# Side-chain replacements in a minibinder against a peptidase M24 protein

The target is a peptidase M24 domain-containing protein from Pseudomonadota.

Target sequence: MRSRLIQNNEIVAFDTDLVGSYGFCVDISRTWWVGDKAPRPDMVEAMKHGHEHIMTNMSLLAPGVSFNDLVHKGHHLSEKYQRLKYGCKMHGVGLCDEWPLIAYPDQQVLGAFDYELEPGMVLCVEALVSPDNGDFSIKLEDQVLITEEGYENLTSYPFDERLMGYQT

Starting binder sequence: GYYLRLRGENGELYLYDSKNGKLMRAEIDVSSLSSDSVTLRFVDADDDDDDDYVEVSPEVLNKIKDFLKSI

Predicted starting complex, target first:
């Protein structure tokens, strides 16, 4: 039996998709740097890109915004991250896991149901940011509640400071 | 890098090891992570004859446990 230890200078994405109390789903993801050295500059670049992606797309959320607008507006991933991007940038959470599905423009299914956001809807706003060669992945997801006034981010767990480039 | 996924009603853990292109499955479920002495290991999801495994360091395990408490 051979063993390897995940410890030294590794990037670790942690993607959760759990069924909680009363069937209410929890879908939150964070990515960490692990080890003593600084993360590579390309990993920091990808982390900042993913953070900007989810925060910009989250800022679009309000009652009355259509699903089609969410597909076509907001932050667009840089070309180098397009090949391995996830299958959606947002989806519903709760009793109707993954409805609505807010795809990227090139992944939108013809005839997909269009509707407008309403207060009380809960969405996951997410990004998968990976270089073409799949060397690493940044996976980030926040859960967001649509309110009468706009939205409320329900996710408070911090983003990894080393990947965000906050440490020297 | 490593991509860990926790999914489903039972809290099943999977690991994708991009360096080796291998999908692996945890030997324990998420409910077992509350123990102070637990060791989290991943084995090949598809190959019963492969006895390779990946073990998670205490640093990674603590981040997982801390994150799960927050949600």
């Amino acid at each position: 039996m051979r063993s390897r230890l995940i410890q030294n200078n590794e990037i670790v994405a942690f993607d959760t998709d759990l069924v909680g109390s009363y069937g209410f789903c929890v879908d939150i993801s964070r990515t960490w740097w692990v080890g003593d050295k600084a993360p590579r500059p390309d990993m920091v670049e990808a982390m900042k890109h993913g953070h900007e992606h989810i925060m910009t797309n989250m800022s679009l959320l309000a009652p009355g915004v259509s699903f089609n607008d969410l597909v076509h507006k907001g932050h667009h991933l840089s070309e180098k991250y397009q090949r391995l991007k996830y299958g959606c940038k947002m989806h519903g959470v709760g009793l109707c896991d993954e409805w609505p599905l807010i795809a990227y423009p090139d992944q939108q299914v013809l005839g997909a149901f269009d509707y407008e956001l309403e207060p009380g809807m809960v969405l996951c706003v997410e990004a998968l940011v990976s270089p073409d060669n799949g060397d690493f992945s940044i996976k980030l997801e926040d859960q967001v509640l649509i309110t009468e006034e706009g939205y409320e981010n329900l996710t408070s767990y911090p983003f990894d400071e080393r990947l965000m480039g906050y440490q020297t | 890098g490593y991509y860990l996924r926790l999914r489903g009603e039972n809290g099943e853990l999977y690991l994708y090891d991009s360096k080796n292109g291998k999908l692996m499955r945890a030997e324990i479920d998420v409910s077992s992570l509350s123990s102070d002495s637990v060791t989290l290991r991943f084995v090949d999801a598809d190959d019963d004859d492969d006895d390779d495994y990946v073990e998670v360091s205490p640093e990674v395990l603590n981040k997982i446990k801390d994150f799960l408490k927050s949600i």

All structures and binding outcomes described here are computed predictions, not measurements.

## 1. Asn20 to Asp and Asp51 to Glu

In the starting design, the initial reference, binder loop residue Asn20 grazes target Arg4, and binder Asp51 grazes target Met1 and Arg2. With Asp20 and Glu51, the variant ranks about the same and is not kept. Asp20 forms a salt bridge with target Arg4, but the pair brings no net predicted benefit.

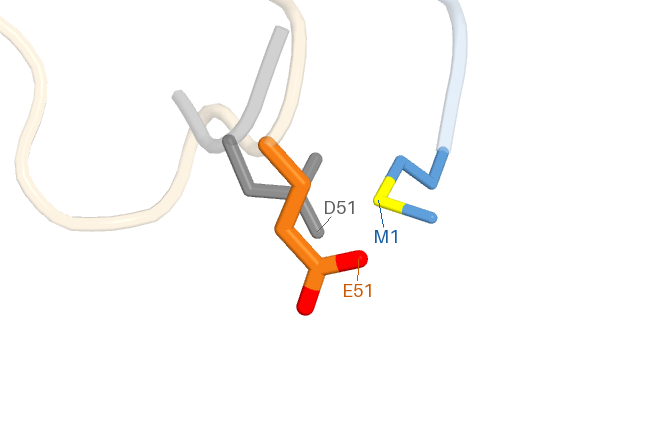
Binder Asp51 (gray) to Glu (orange), with target Met1 (blue). Dashes in these pictures mark polar contacts in a single prediction; a bond that most other predictions lack is treated as absent in the text.

## 2. Asp52 to Phe

Binder strand residue Asp52 rests against target Arg2. Replacing it with Phe is expected to hurt. The ring also reaches target Arg4, but binder Tyr2 loses contact with target Ile6 and Glu10, which may outweigh the gain.

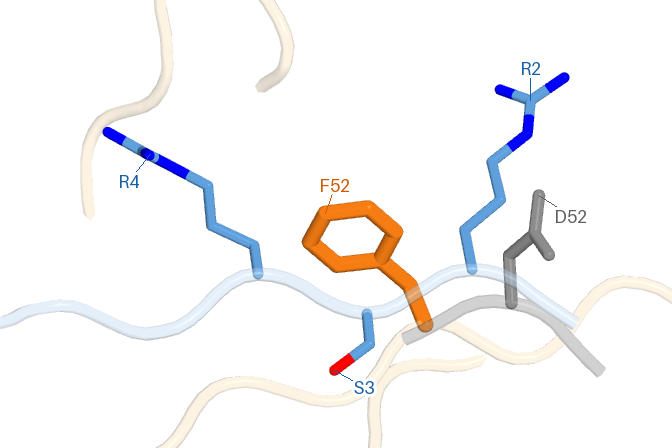
Binder Asp52 to Phe near target Arg2, Ser3 and Arg4, with the old binder overlaid on the new pose.

## 3. Leu6 to Lys

Leu6, in the binder's first strand, lies against target Phe14, Thr16 and Leu18. The Lys variant ranks lower. Backbone pairing with target Asp15 and Asp17 survives, but the Thr16 contact goes, and a charge probably suits this largely nonpolar patch poorly.

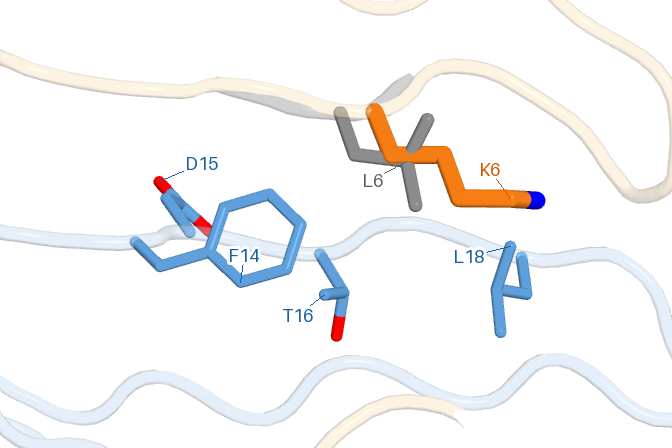
Binder Leu6 to Lys, with target Phe14, Asp15, Thr16 and Leu18.

## 4. Glu59 to Phe and Phe67 to Leu

In the binder's second helix, Glu59 touches target Val34, while Phe67 spans target Phe14, Thr16, Ile28, Ser29, Arg30, Trp32 and Tyr157. Introducing Phe59 and Leu67 leaves the ranking essentially unchanged, and the reference stays. Phe59 still meets Val34, and Leu67 retains Phe14, Arg30, Trp32 and Tyr157, perhaps enough of that surface.

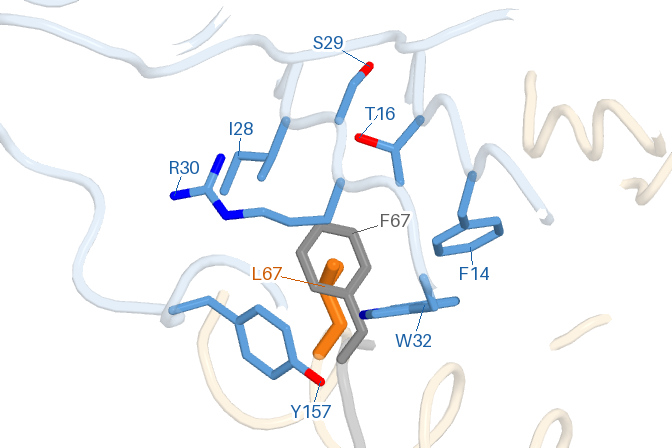
Binder Phe67 to Leu amid target residues including Phe14, Trp32 and Tyr157.

## 5. Asp51 to Tyr

Binder loop residue Asp51 only brushes target Met1 and Arg2. Tyr here ranks lower. It lies against Met1 and forms a backbone hydrogen bond with Arg2, but losses elsewhere, including binder Leu6 against target Thr16, may offset this.

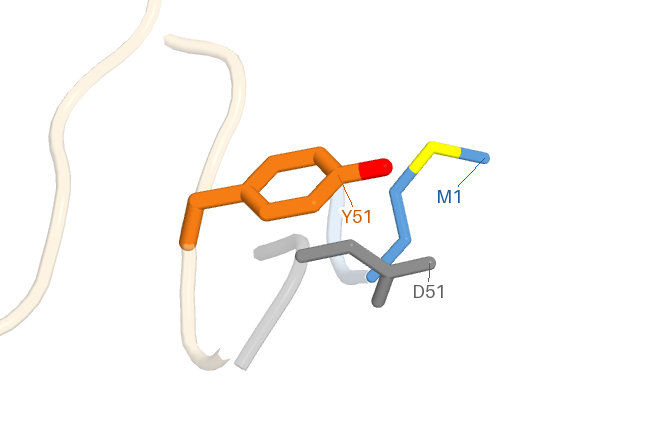
Binder Asp51 to Tyr near target Met1, with the old binder overlaid on the new pose.

## 6. Met24 to Asp

Met24, in the binder's third strand, makes marginal contact with target Arg4. Asp is expected to hurt. It finds no lasting partner, and binder Ser57 loses contacts with target Leu5 and Ile6. Aspartate is a poor strand former, so the cost may lie in the binder's own fold.

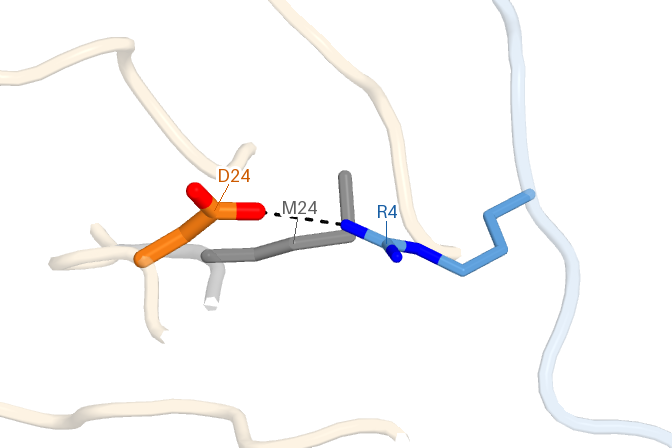
Binder Met24 to Asp, with target Arg4.

## 7. Leu4 to Ile

Binder strand residue Leu4 pairs its backbone with target Ala13 and Asp15 and touches target Phe14. The Ile variant ranks higher and becomes the reference. Ile4 keeps these contacts and adds target Val12. Its β-branched side chain favors strand geometry and plausibly steadies the pairing.

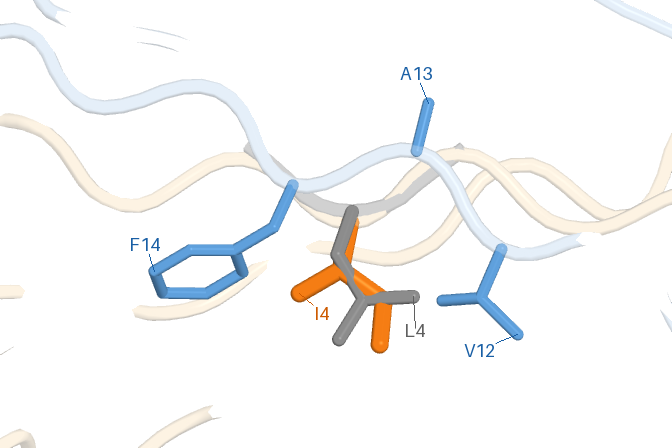
Binder Leu4 to Ile, with target Val12, Ala13 and Phe14.

## 8. Ile4 to Lys

Binder Ile4 covers target Val12 and Phe14. With Lys, the variant ranks far lower. Lys4 holds no stable contact and the pose shifts, with binder Glu12 and Tyr14 now pairing with target Asp17 and Asp15. The cost of burying a charge probably disfavors the original arrangement.

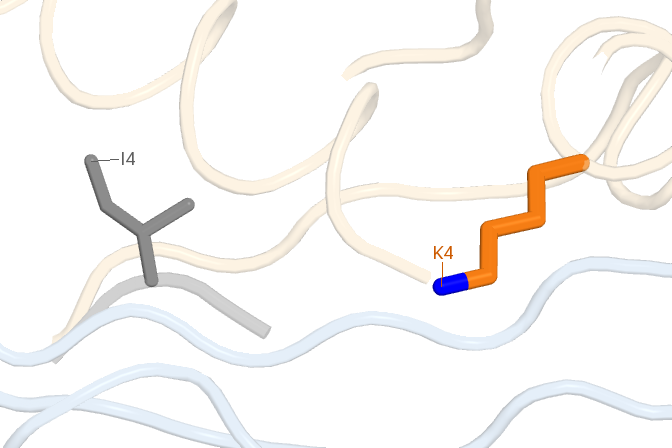
Binder Ile4 to Lys, with the old binder overlaid on the new pose.

## 9. Tyr3 to Trp

Binder strand residue Tyr3 lies over target Ala13 and hydrogen-bonds to target Asp15 and Lys139. Replacement with Trp is expected to hurt. The larger ring reaches target Leu128 but loses the Lys139 bond, and binder Gly1 and Ser18 release target Asp135. Extra packing apparently cannot repay these polar losses.

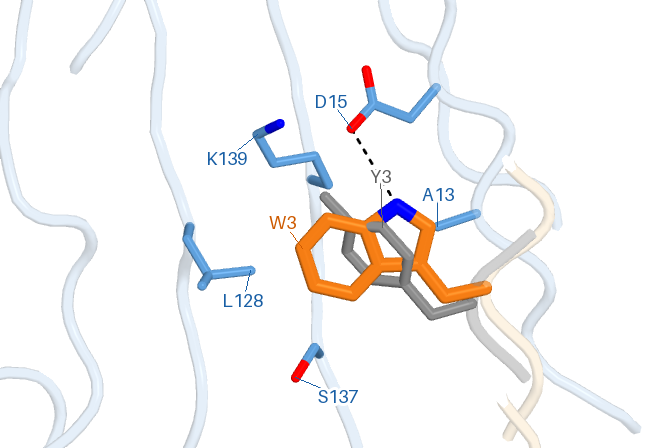
Binder Tyr3 to Trp, with target Ala13, Asp15, Leu128, Ser137 and Lys139.

## 10. Ser57 to Thr

Binder loop residue Ser57 touches target Leu5 and Gln7 and hydrogen-bonds to the backbone of target Ile6. Thr ranks level with the reference and is not adopted. It trades those interactions for packing against Ile6, suggesting some latitude here.

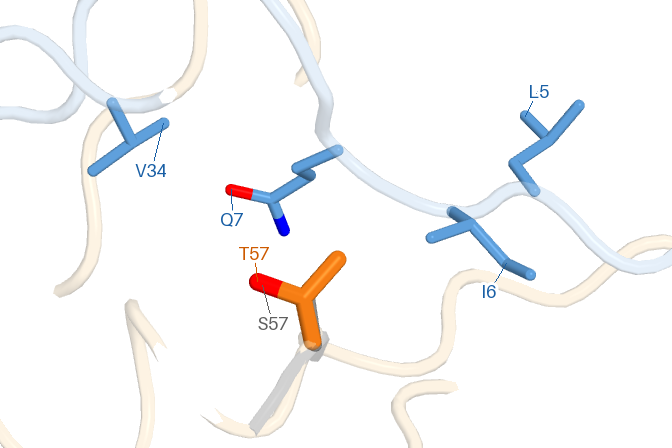
Binder Ser57 to Thr, with target Leu5, Ile6, Gln7 and Val34.

## 11. Gly1 to Ile

The binder's N-terminal Gly1 makes a backbone hydrogen bond with target Asp135. Ile is expected to hurt greatly. It contacts target Ile11 and Ser137, but neither it nor binder Ser18 now bonds to Asp135. The added bulk may crowd this target loop.

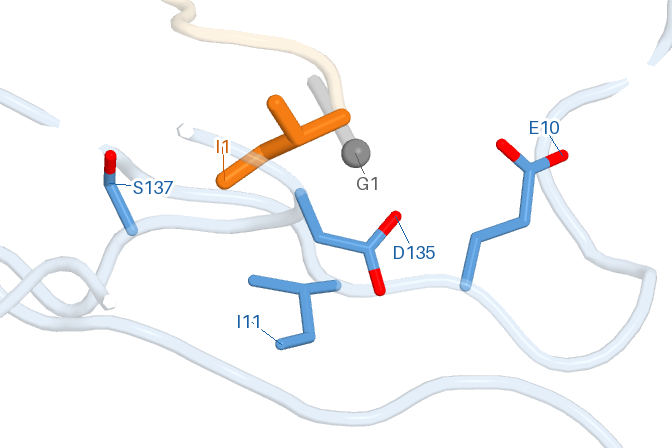
Binder Gly1 to Ile, with target Glu10, Ile11, Asp135 and Ser137.

## 12. Ser18 to Glu and Phe67 to Leu

Binder loop residue Ser18 bonds to the backbone of target Asp135, and binder Phe67 covers the patch around target Phe14 and Trp32. The variant with Glu18 and Leu67 ranks higher, and both replacements join Ile4 in the reference. Glu18 lies against target Phe136 and hydrogen-bonds to the backbone and side chain of target Ser137, while Leu67 retains most of its patch. Since Leu67 also appears in the neutral variant 4, Glu18 may be the source of the gain, but neither is tested alone.

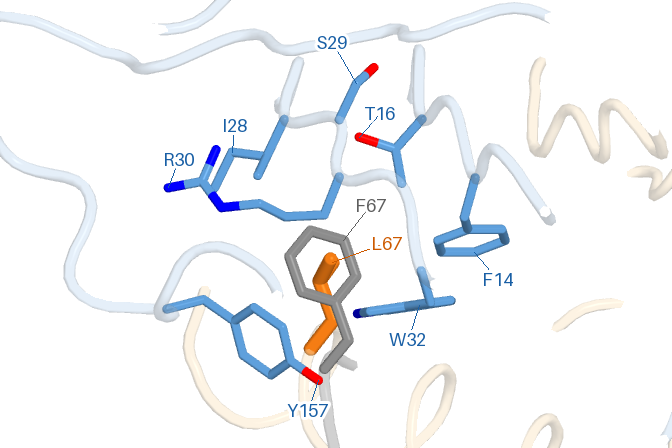
Binder Phe67 to Leu amid target residues including Phe14, Ile28, Arg30, Trp32 and Tyr157.

## 13. Leu6 to Phe and Ile71 to Leu

Binder Leu6 contacts target Phe14, Thr16 and Leu18, and the binder's C-terminal Ile71 contacts target Val26 and Ile28. Phe6 with Leu71 ranks lower. Both keep the same partners, so the contacts do not explain the decline.

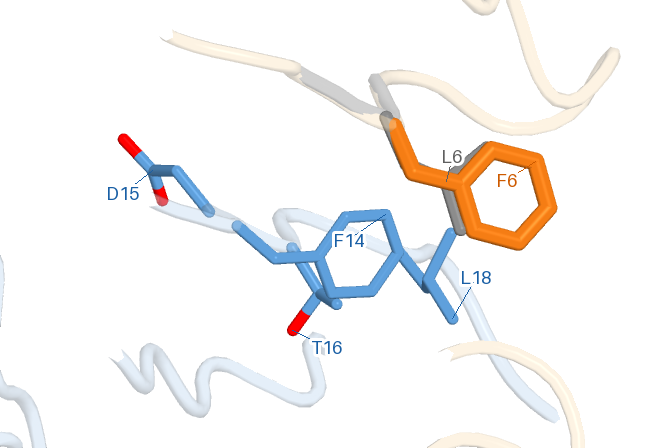
Binder Leu6 to Phe, with target Phe14, Asp15, Thr16 and Leu18.

## 14. Leu6 to Phe and Lys19 to Arg

Binder Leu6, beside target Phe14, again becomes Phe, while binder loop residue Lys19, currently without a lasting contact, becomes Arg. The combination is expected to hurt. Phe6 loses the backbone bond to target Asp17, and Arg19 brings positive charge close to target Arg4. Either could contribute.

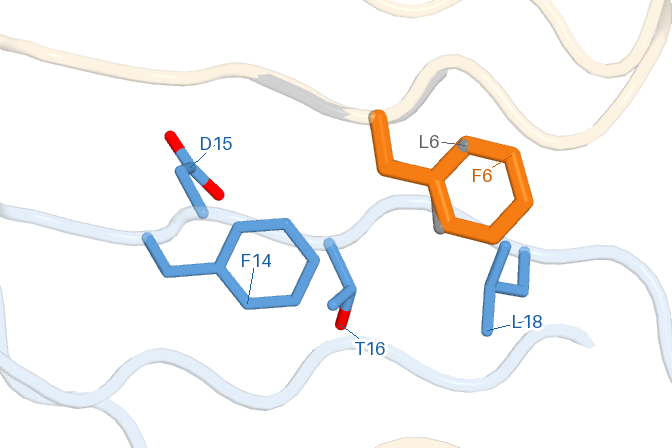
Binder Leu6 to Phe beside target Phe14, Asp15, Thr16 and Leu18.

## 15. Glu18 to Phe and Pro58 to Glu

Binder Glu18 engages target Phe136 and Ser137, whereas Pro58, in the binder's second helix, has no regular target partner. Phe18 with Glu58 makes little predicted difference and is not kept. Phe18 lies along target Asp135, Phe136 and Ser137, and Glu58 remains unengaged. Packing may substitute for the lost hydrogen bonds.

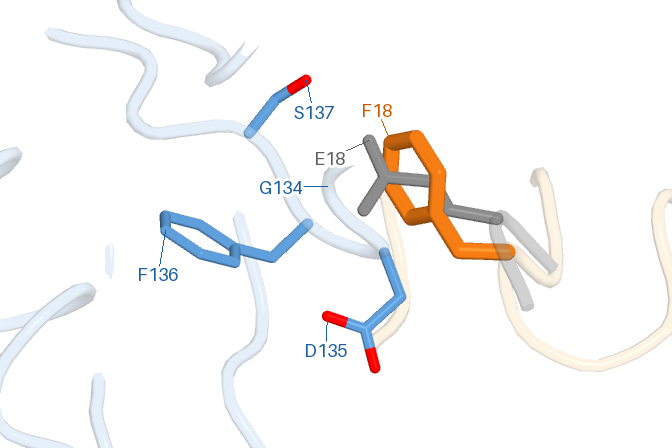
Binder Glu18 to Phe, with target Gly134, Asp135, Phe136 and Ser137.

## 16. Val60 to Leu

Binder helix residue Val60 touches target Val34. The Leu variant ranks alongside the reference, which stands. Leu60 additionally reaches target Ile6, Val12 and Trp32, so wider nonpolar contact seems tolerated here without being rewarded.

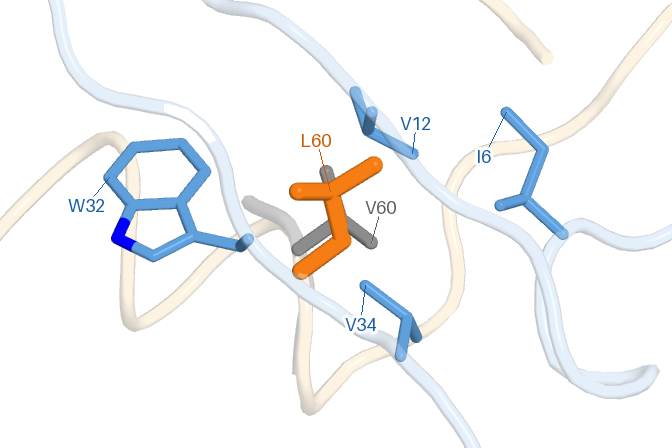
Binder Val60 to Leu, with target Ile6, Val12, Trp32 and Val34.

## 17. Ile64 to Val

Binder Ile64, a helical turn further on, meets target Phe14 and Trp32. Val is expected neither to help nor to hurt, and Ile stays. The shorter side chain keeps both partners, which probably explains the tolerance.

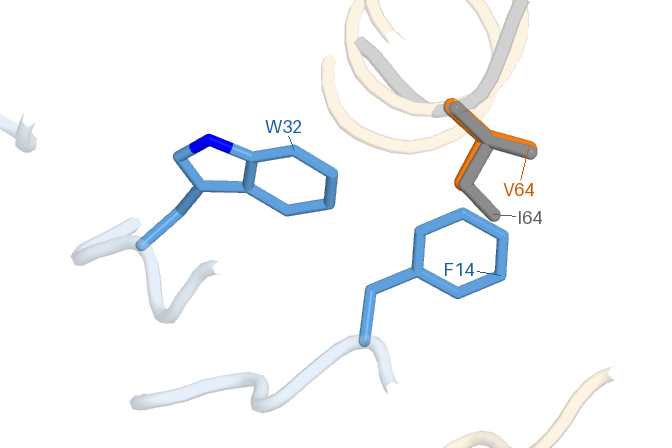
Binder Ile64 to Val, with target Phe14 and Trp32.

## 18. Leu6 to Phe and Val38 to Phe

Binder Leu6 rests on target Phe14, Thr16 and Leu18, while binder loop residue Val38 has no persistent target contact. With Phe at both, the variant ranks lower. Phe6 loses Thr16, and Phe38 gains no partner. Every variant carrying Phe6 falls below its reference, suggesting that the ring fits poorly, although it is never tested alone.

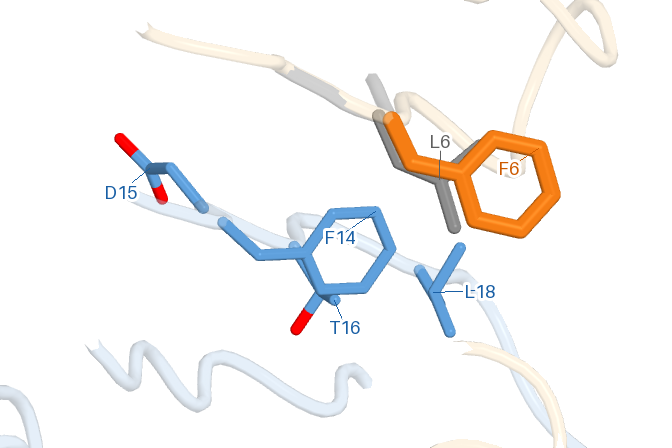
Binder Leu6 to Phe against target Phe14, Asp15, Thr16 and Leu18.

## The resulting design and what the predictions favor

The best design is variant 12, carrying Leu4 to Ile, Ser18 to Glu and Phe67 to Leu. It ranks far higher than the start, and its interface is predicted with confidence.

Final binder sequence: GYYIRLRGENGELYLYDEKNGKLMRAEIDVSSLSSDSVTLRFVDADDDDDDDYVEVSPEVLNKIKDLLKSI

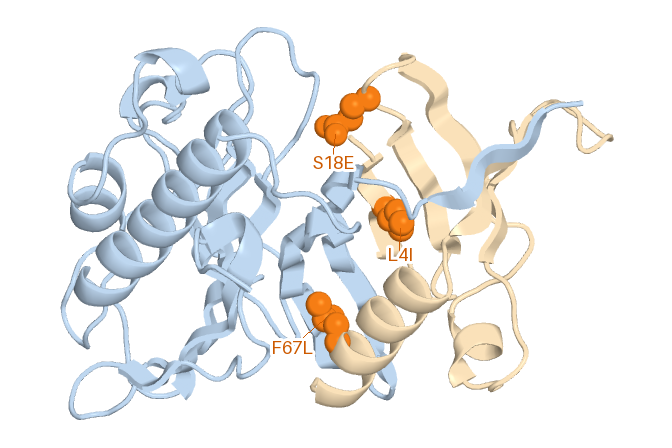
The final complex, with the target pale blue, the binder pale orange and side chains that differ from the start as orange spheres.

The predictions favor a binder that pairs backbone to backbone with two target strands: binder residues 2 to 8 along target Ile11 to Asp17, and binder residues 53 to 57 along target Arg2 to Ile6. The binder's N-terminal segment is particularly selective. Among the residues tried, it prefers compact Gly at position 1, hydrogen-bonding Tyr at 3, β-branched Ile at 4 and aliphatic Leu at 6.

Binder position 18 appears to suit a side chain that reaches target Phe136 and Ser137, whether by hydrogen bonding or by packing. Binder positions 60, 64 and 67 cover the surface around target Phe14, Trp32 and Val34, and accept nonpolar residues of varied size.

The predictions disfavor Lys at binder positions 4 and 6, added bulk at 1 and 3 and probably at 6, aromatic rings at 51 and 52, and Asp at 24. New contacts alone are not expected to strengthen binding, especially when they come at the expense of existing ones along the binder's first strand.